Mutational analysis of a nanobody designed against a YdeI/OmpD-associated protein

The target is a YdeI/OmpD-associated family protein from Pseudomonadota, or possibly one domain of it. Its site is largely helical, with a hydrophobic patch flanked by polar and acidic side chains.

Target sequence: PKLSFTNQEAWEAWLETHGEAVAGVWLRIAKRSAEQSTVSYAEAVESALCYGWIDGQKQAENEHYWLQQFTPRTAKSIWSKINTAKAE

Starting nanobody sequence: QVQLVETGGGLVQPGGSLRLSCTASGFSIKDYFMTWYRQAPGKQRELVAVINKSGRKTNYTDSVRGRFTISRDNTKNMVYLQMNSLKPEDTAVYYCNVALRDSWGQGTQVTVSS

Computed backbone of the complex, before any changes:
Amino acid sequence: PKLSFTNQEAWEAWLETHGEAVAGVWLRIAKRSAEQSTVSYAEAVESALCYGWIDGQKQAENEHYWLQQFTPRTAKSIWSKINTAKAE
Amino acid sequence: QVQLVETGGGLVQPGGSLRLSCTASGFSIKDYFMTWYRQAPGKQRELVAVINKSGRKTNYTDSVRGRFTISRDNTKNMVYLQMNSLKPEDTAVYYCNVALRDSWGQGTQVTVSS
């Protein structure tokens, strides 16, 4: 599903209530041209780290928004991929 | 000027404990997720622990889960890492940081050796 949150607190609240029951989401991220703000990519990753979720693929949507996939990690080394990317 | 200064490292025997402190200045940590990373010689820096703004949600890398505890005191502008049941493989320089920031302080050396 595609979801949109105005801020990090809303995204984090959703993760707390739905994060163990859903296989993944596409999160709408506002570009500079968007009329309505959303949680930023960096904020979304921060909260995902705390809840055992990881960012996945990116997808274009339109001139105002793009989509970022987030999924729960089911592998035992949930942080290994994130650690390697952040160390760069 | 934004600064994060890590202290509390040292030499400890396997099975021992240490408490690391991170003092922030130039900004208020209450608005940021905070992290601890570590880097062993010849290895990439790895994320160890993360804590959200309120301190109510934390997460850890698997190798330290159940042994390390991240906490924060927003009124003192400090972050902590309590390290219990230390193992030689925990030997590293430990860094605290605002989550996703890529500028690093000096860190604090932790050495676990008999």

All structures and binding effects described here come from computation, and none has been measured. Residues are numbered sequentially along each chain, not by an antibody scheme.

The starting binder covers target Leu49, Cys50 and Trp79 with CDR2 and nearby framework residues, while its loops also reach target Gln8, Glu12 and Glu46. Each mutant is made from and compared with the parent sequence, the best binder so far, which is replaced only after a predicted gain.

(1) K53N shortens binder Lys53, a CDR2 residue that hydrogen bonds to target Gln8. The mutation is predicted to destabilize the complex, and the mutant cannot be placed reliably on the target. Asparagine may be too short to maintain the bond.

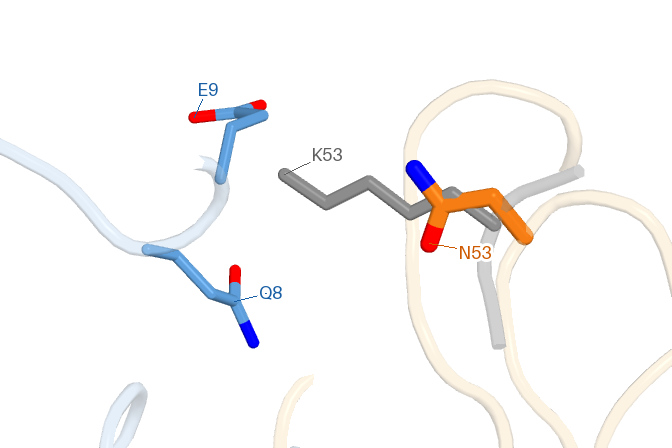
K53N is shown with the old side chain in gray, the new one in orange, and target Gln8 and Glu9 in blue. Each close-up shows one of several predicted models, with close polar atoms joined by dashes; the text counts only contacts that most of the models share.

(2) N52L replaces binder Asn52 in CDR2, which hydrogen bonds to target Glu12. The result is a large predicted loss, with no dependable binding geometry. Leucine is similar in size but nonpolar, so it probably leaves the carboxylate without a partner.

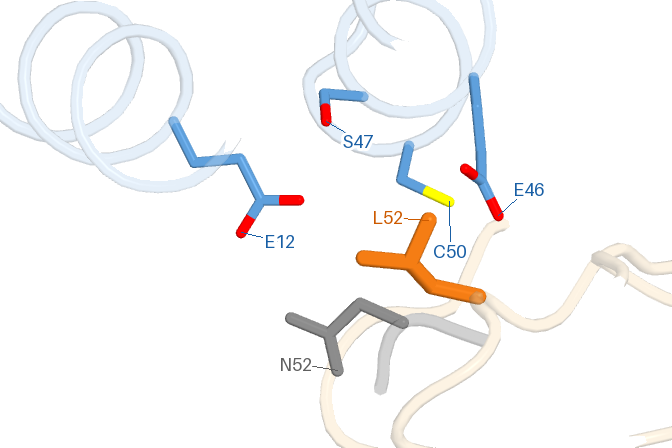
N52L is shown with target Glu12, Glu46, Ser47 and Cys50.

(3) Binder Val50 in CDR2 sits against target Leu49, Cys50 and Trp79, and V50Y gives it an aromatic ring. This is predicted to destabilize the complex strongly. No trustworthy arrangement emerges, perhaps because tyrosine does not fit the space that valine fills.

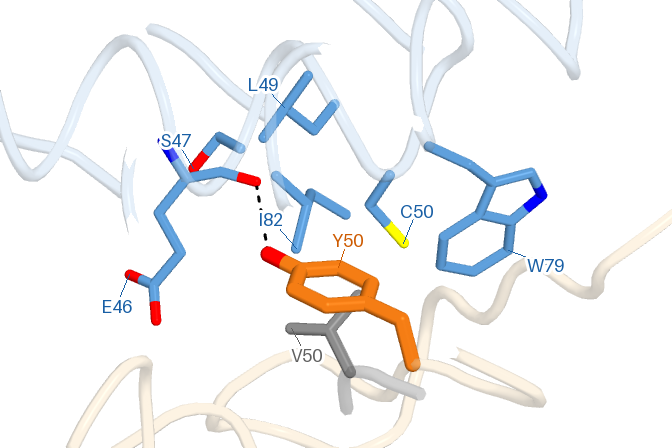
V50Y appears beside target Leu49, Cys50 and Trp79.

(4) L100G removes the side chain of binder Leu100 in CDR3, which contacts target Ala42, Val45 and Glu46. A predicted loss follows, and the mutant's placement is uncertain. Glycine presumably gives up hydrophobic contact and may loosen the loop.

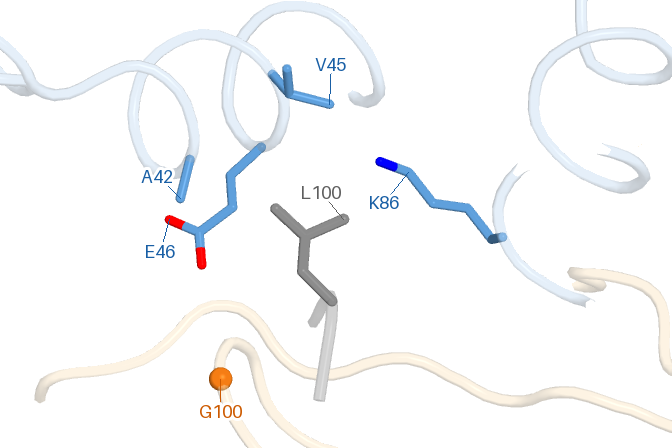
L100G is laid onto the parent's pose, near target Ala42, Val45 and Glu46.

(5) F33R introduces a charge at binder Phe33 in CDR1, whose ring rests on target Gln8, Glu46, Ser47 and Cys50. The predicted loss is large, and no clear binding mode remains. Although glutamates lie nearby, a flexible cation apparently cannot replace the packing of the flat ring.

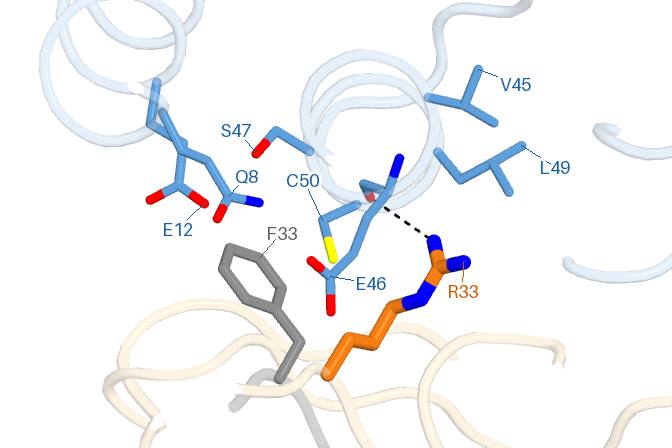
F33R is shown among target Gln8, Glu12, Glu46, Ser47 and Cys50.

(6) Y32H/A99L changes binder Tyr32 in CDR1, which has no persistent target contact, and Ala99 in CDR3, which touches target Glu46. The pair is predicted to stabilize the complex and enters the parent sequence. Binder Leu99 reaches target Leu49 as well as Glu46, while binder His32 stays off the interface. Binder Leu100 leaves target Ala42 and Val45 and now lies against Ile82. The added leucine packing is the likelier cause, but neither mutation is tested alone.

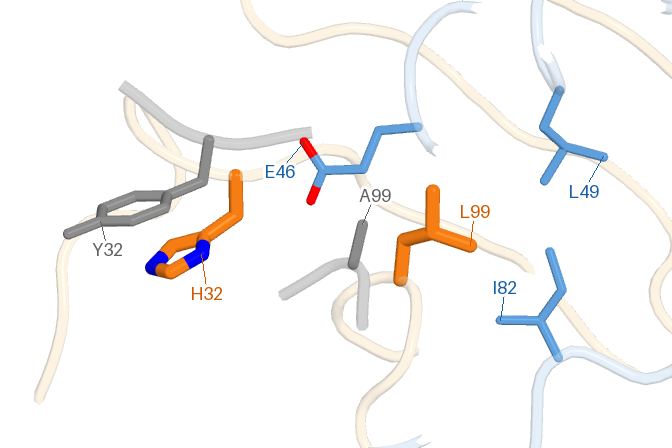
Y32H/A99L is shown with target Glu46, Leu49 and Ile82.

(7) K57F places a ring at binder Lys57, a CDR2 residue lying along target Cys50 and Tyr51. The mutation is predicted to destabilize the complex greatly, leaving the new contacts unresolved. Lysine may suit this position because its slender chain can pack while its charged tip stays in water.

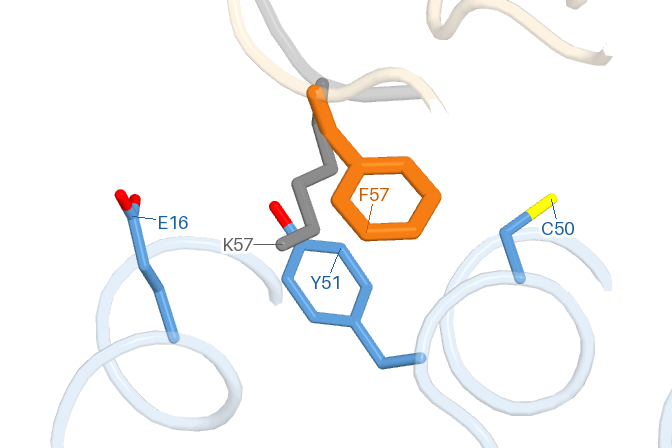
K57F appears with target Glu16, Cys50 and Tyr51.

(8) N59G/L99R alters two binder loops. Asn59 in CDR2 hydrogen bonds to the backbone of target Leu49 and contacts Cys50 and Trp79, while binder Leu99 meets target Glu46 and Leu49. The outcome is a predicted loss. Binder Arg99 forms salt bridges with target Glu43 and Glu46, but Gly59 only grazes the site and the nanobody shifts. It gains polar contacts with target Arg73, yet loses others, including the bond from binder Lys53 to target Gln8 and the packing of binder Leu47 on target Trp79. The new charge pairs seem not to repay these losses, though neither mutation can be singled out.

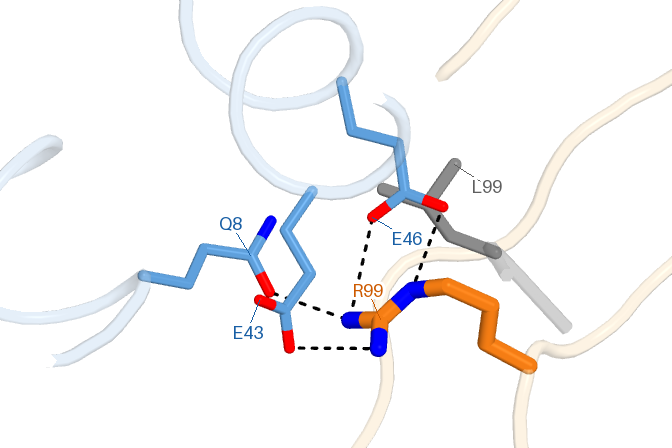
L99R is shown with target Gln8, Glu43 and Glu46, with the parent binder laid onto the new pose.

(9) K57W puts the largest aromatic side chain in place of binder Lys57, next to target Cys50 and Tyr51. A large predicted loss results, without a reliable model of the interface. Together with K57F, this suggests that the position tolerates rigid bulk poorly, needs its charge, or both.

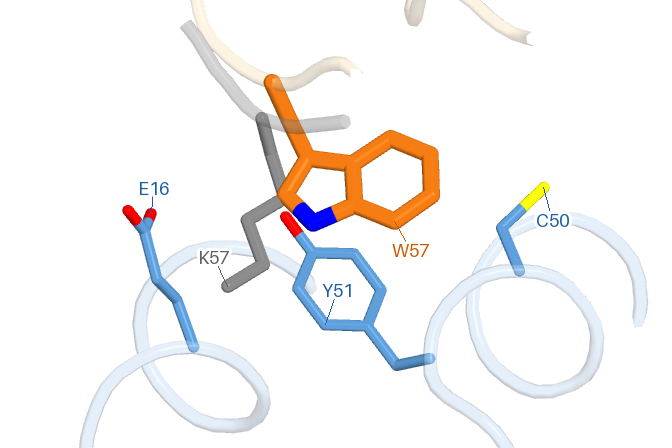
K57W appears with target Glu16, Cys50 and Tyr51.

(10) R56N/L100K replaces binder Arg56 in CDR2, which brushes target Glu16, and binder Leu100, which rests on target Ile82. Predicted stability is essentially unchanged, so the parent sequence stays. Binder Asn56 makes no lasting contact, and Lys100 only skims target Ala42 and Val45. Both positions may be fairly tolerant, unless opposing effects cancel.

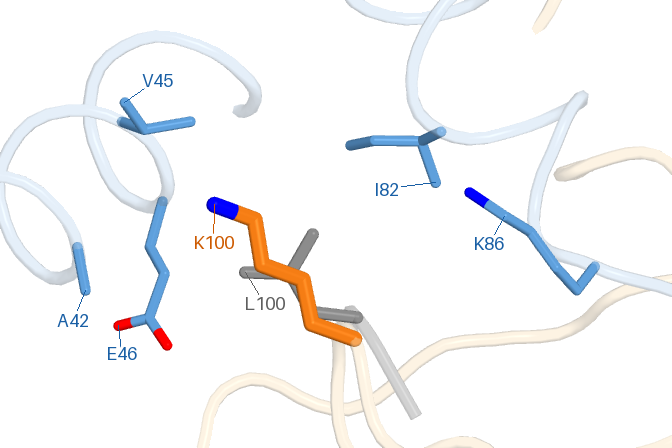
L100K is shown with target Ala42, Val45, Glu46 and Ile82.

(11) R56N/L100I repeats the mutation near target Glu16 and puts isoleucine at binder Leu100, beside target Ile82. This combination is predicted to destabilize the complex. Binder Ile100 contacts target Ala42 instead, and binder Val50 picks up target Trp79. Only position 100 differs from the previous mutant, so branching close to the backbone may fit poorly there.

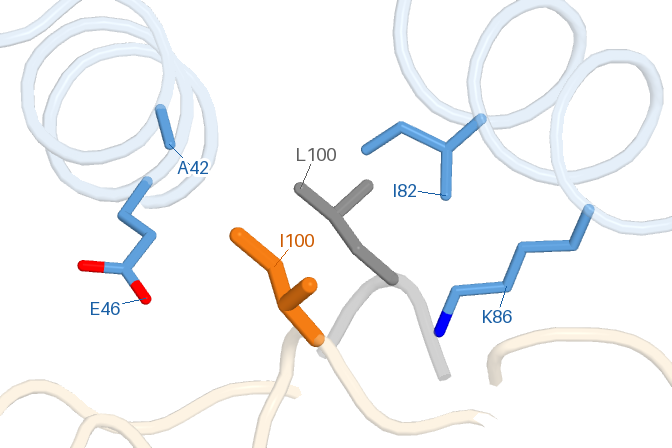
L100I is shown with target Ala42, Glu46, Ile82 and Lys86.

(12) D102Y exchanges binder Asp102, a CDR3 residue without consistent target contact, for tyrosine. The predicted effect is neutral, and the mutation is not kept. The ring meets target Lys86 and binder Leu47 reaches target Ile82, but these contacts may be too peripheral to matter.

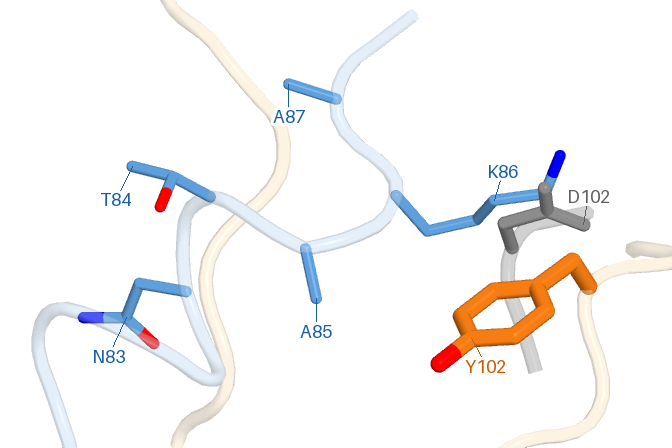
D102Y appears alongside target Asn83 through Ala87.

(13) F33L/N52W removes the ring of binder Phe33 from target Gln8, Glu46, Ser47 and Cys50, and enlarges binder Asn52, the partner of target Glu12. The mutant shows a large predicted loss and has no well-defined placement. Lost ring packing, a lost hydrogen bond and crowding by tryptophan could each contribute.

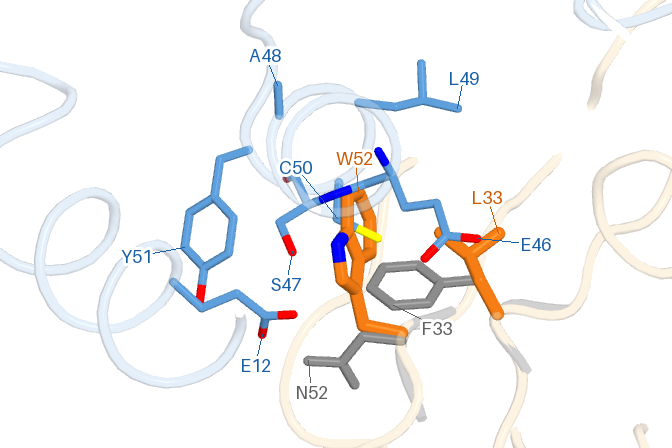
F33L/N52W is laid onto the parent's pose, near target Glu12, Glu46, Ser47 and Cys50.

(14) N52M substitutes a flexible, nonpolar chain for the binder amide that bonds to target Glu12. It is predicted to destabilize the complex. Binder Met52 still touches that glutamate but forms no hydrogen bond, and added packing on target Trp79 and Ile82 does not compensate. Every replacement tried here is consistent with a need for a small hydrogen bond donor.

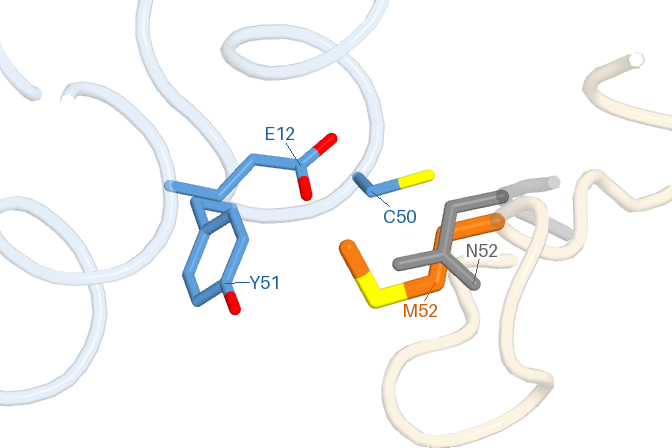
N52M is shown with target Glu12, Cys50 and Tyr51.

(15) L99E/L100F changes adjacent binder leucines, the first contacting target Glu46 and Leu49 and the second target Ile82. The predicted loss is large, and the contacts cannot be assigned with confidence. Repulsion between binder Glu99 and target Glu46 is plausible, although this mutant alone cannot separate the two mutations.

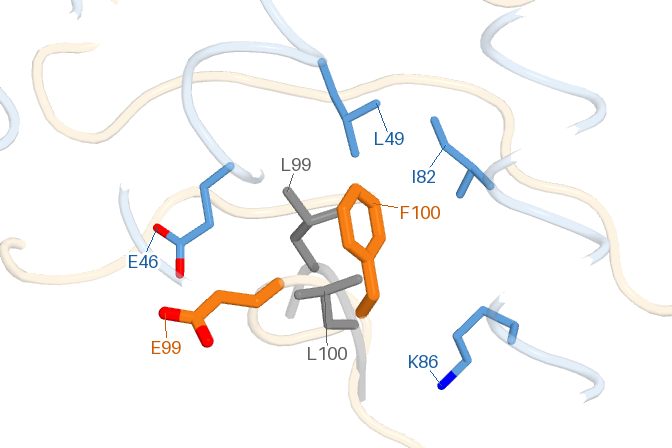
L99E/L100F appears with target Glu46, Leu49, Ile82 and Lys86.

(16) N59W enlarges binder Asn59, which bonds to the backbone of target Leu49 and nestles against Cys50 and Trp79. The mutation is predicted to destabilize the complex severely, and no credible binding mode is found. Tryptophan probably breaks the backbone bond and crowds the patch. The earlier glycine mutant also lacks this bond.

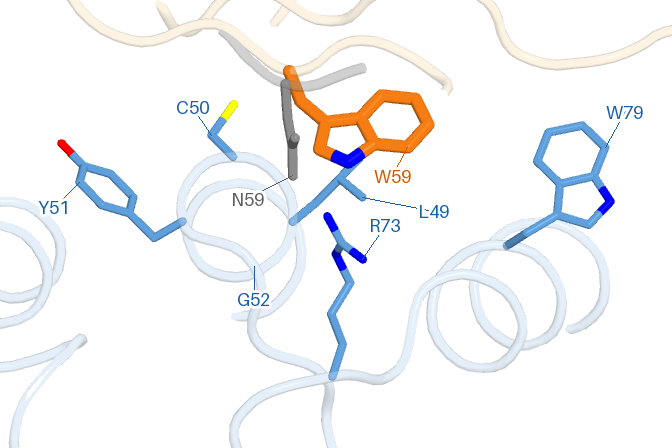
N59W is shown with target Leu49, Cys50, Arg73 and Trp79.

(17) F33H/L99F puts a smaller, polar ring at binder Phe33, over target Gln8, Glu46, Ser47 and Cys50, and an aromatic ring at binder Leu99, beside target Glu46 and Leu49. The pair gives a predicted loss. Binder His33 hydrogen bonds to target Glu12 but retains packing only with Glu46, and binder Lys53 gains a salt bridge to target Glu9. Because binder Phe99 keeps the leucine's partners, reduced packing at position 33 is the more likely cause, though it is not isolated.

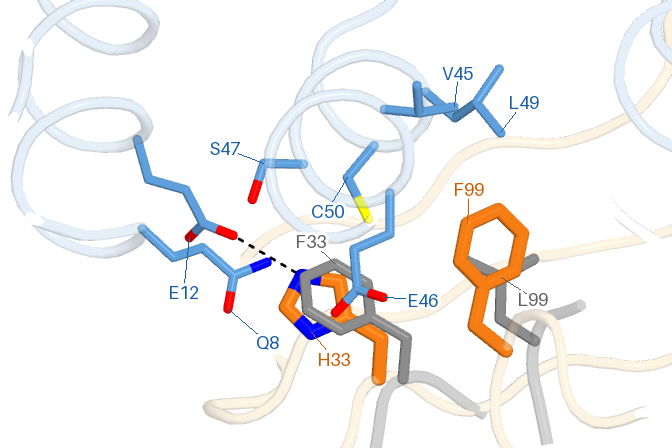
F33H/L99F is shown with target Gln8, Glu12, Glu46, Leu49 and Cys50.

(18) T58A trims binder Thr58 in CDR2, which makes only glancing contact with target Cys50. The result is a predicted gain, and the mutation joins the parent sequence. Alanine touches the target just as lightly, so its own contacts do not explain the result. Binder Val50 regains target Trp79, which may reflect a small adjustment of CDR2.

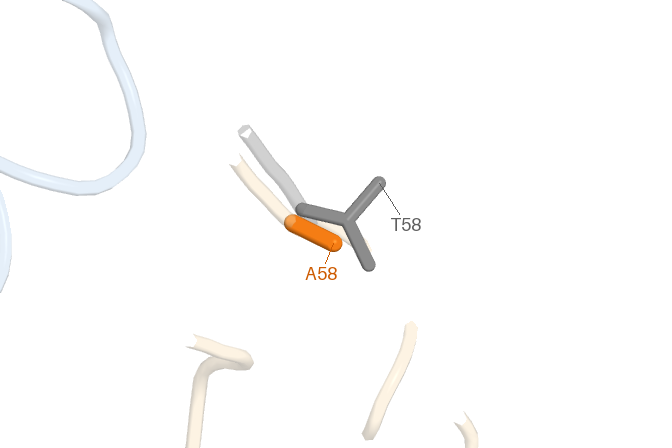
T58A is shown with no target residue close enough to be drawn.

(19) L100F on its own converts binder Leu100, which lies against target Ile82, to phenylalanine. It is predicted to stabilize the complex and is retained. The ring spans target Val45, Glu46 and Ile82, probably covering more nonpolar surface than leucine does. This points to L99E as the source of the loss in mutant 15, although that mutant also lacks T58A.

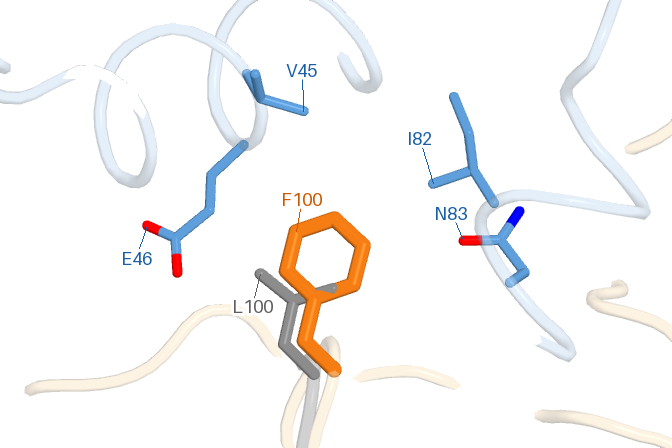
L100F appears with target Val45, Glu46, Ile82 and Asn83.

The best design overall is Y32H/T58A/A99L/L100F. It shows a large predicted gain over the starting nanobody, and its interface is modelled with moderate confidence.

Final sequence: QVQLVETGGGLVQPGGSLRLSCTASGFSIKDHFMTWYRQAPGKQRELVAVINKSGRKANYTDSVRGRFTISRDNTKNMVYLQMNSLKPEDTAVYYCNVLFRDSWGQGTQVTVSS

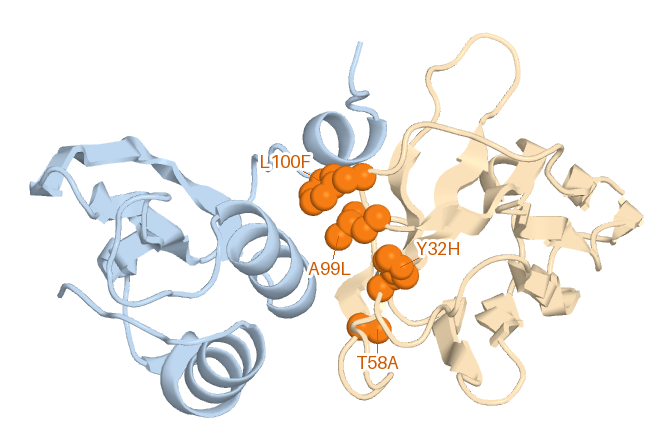
The final complex is shown with the target in pale blue, the binder in pale orange and the side chains that differ from the start as orange spheres.

The predictions favor a binder that fits closely over target Leu49, Cys50 and Trp79. On the binder, this calls for a nonpolar aromatic ring at position 33, a compact hydrophobic residue at 50 and an asparagine at 59 that bonds to the target backbone, supported by framework Leu47 and Thr61. Around that core, they favor binder Asn52 and Lys53 as hydrogen bond donors to target Glu12 and Gln8, and a flexible lysine at binder position 57.

The predicted gains come with larger hydrophobic residues in CDR3, namely Leu99 (introduced with His32) and Phe100, and with a small residue at binder position 58. The predictions disfavor aromatic bulk at binder positions 50, 57 and 59, nonpolar residues at 52, replacement of Phe33, glycine or isoleucine at 100, and probably a charge at 99. Extra salt bridges bring no predicted benefit in mutants that also give up core packing.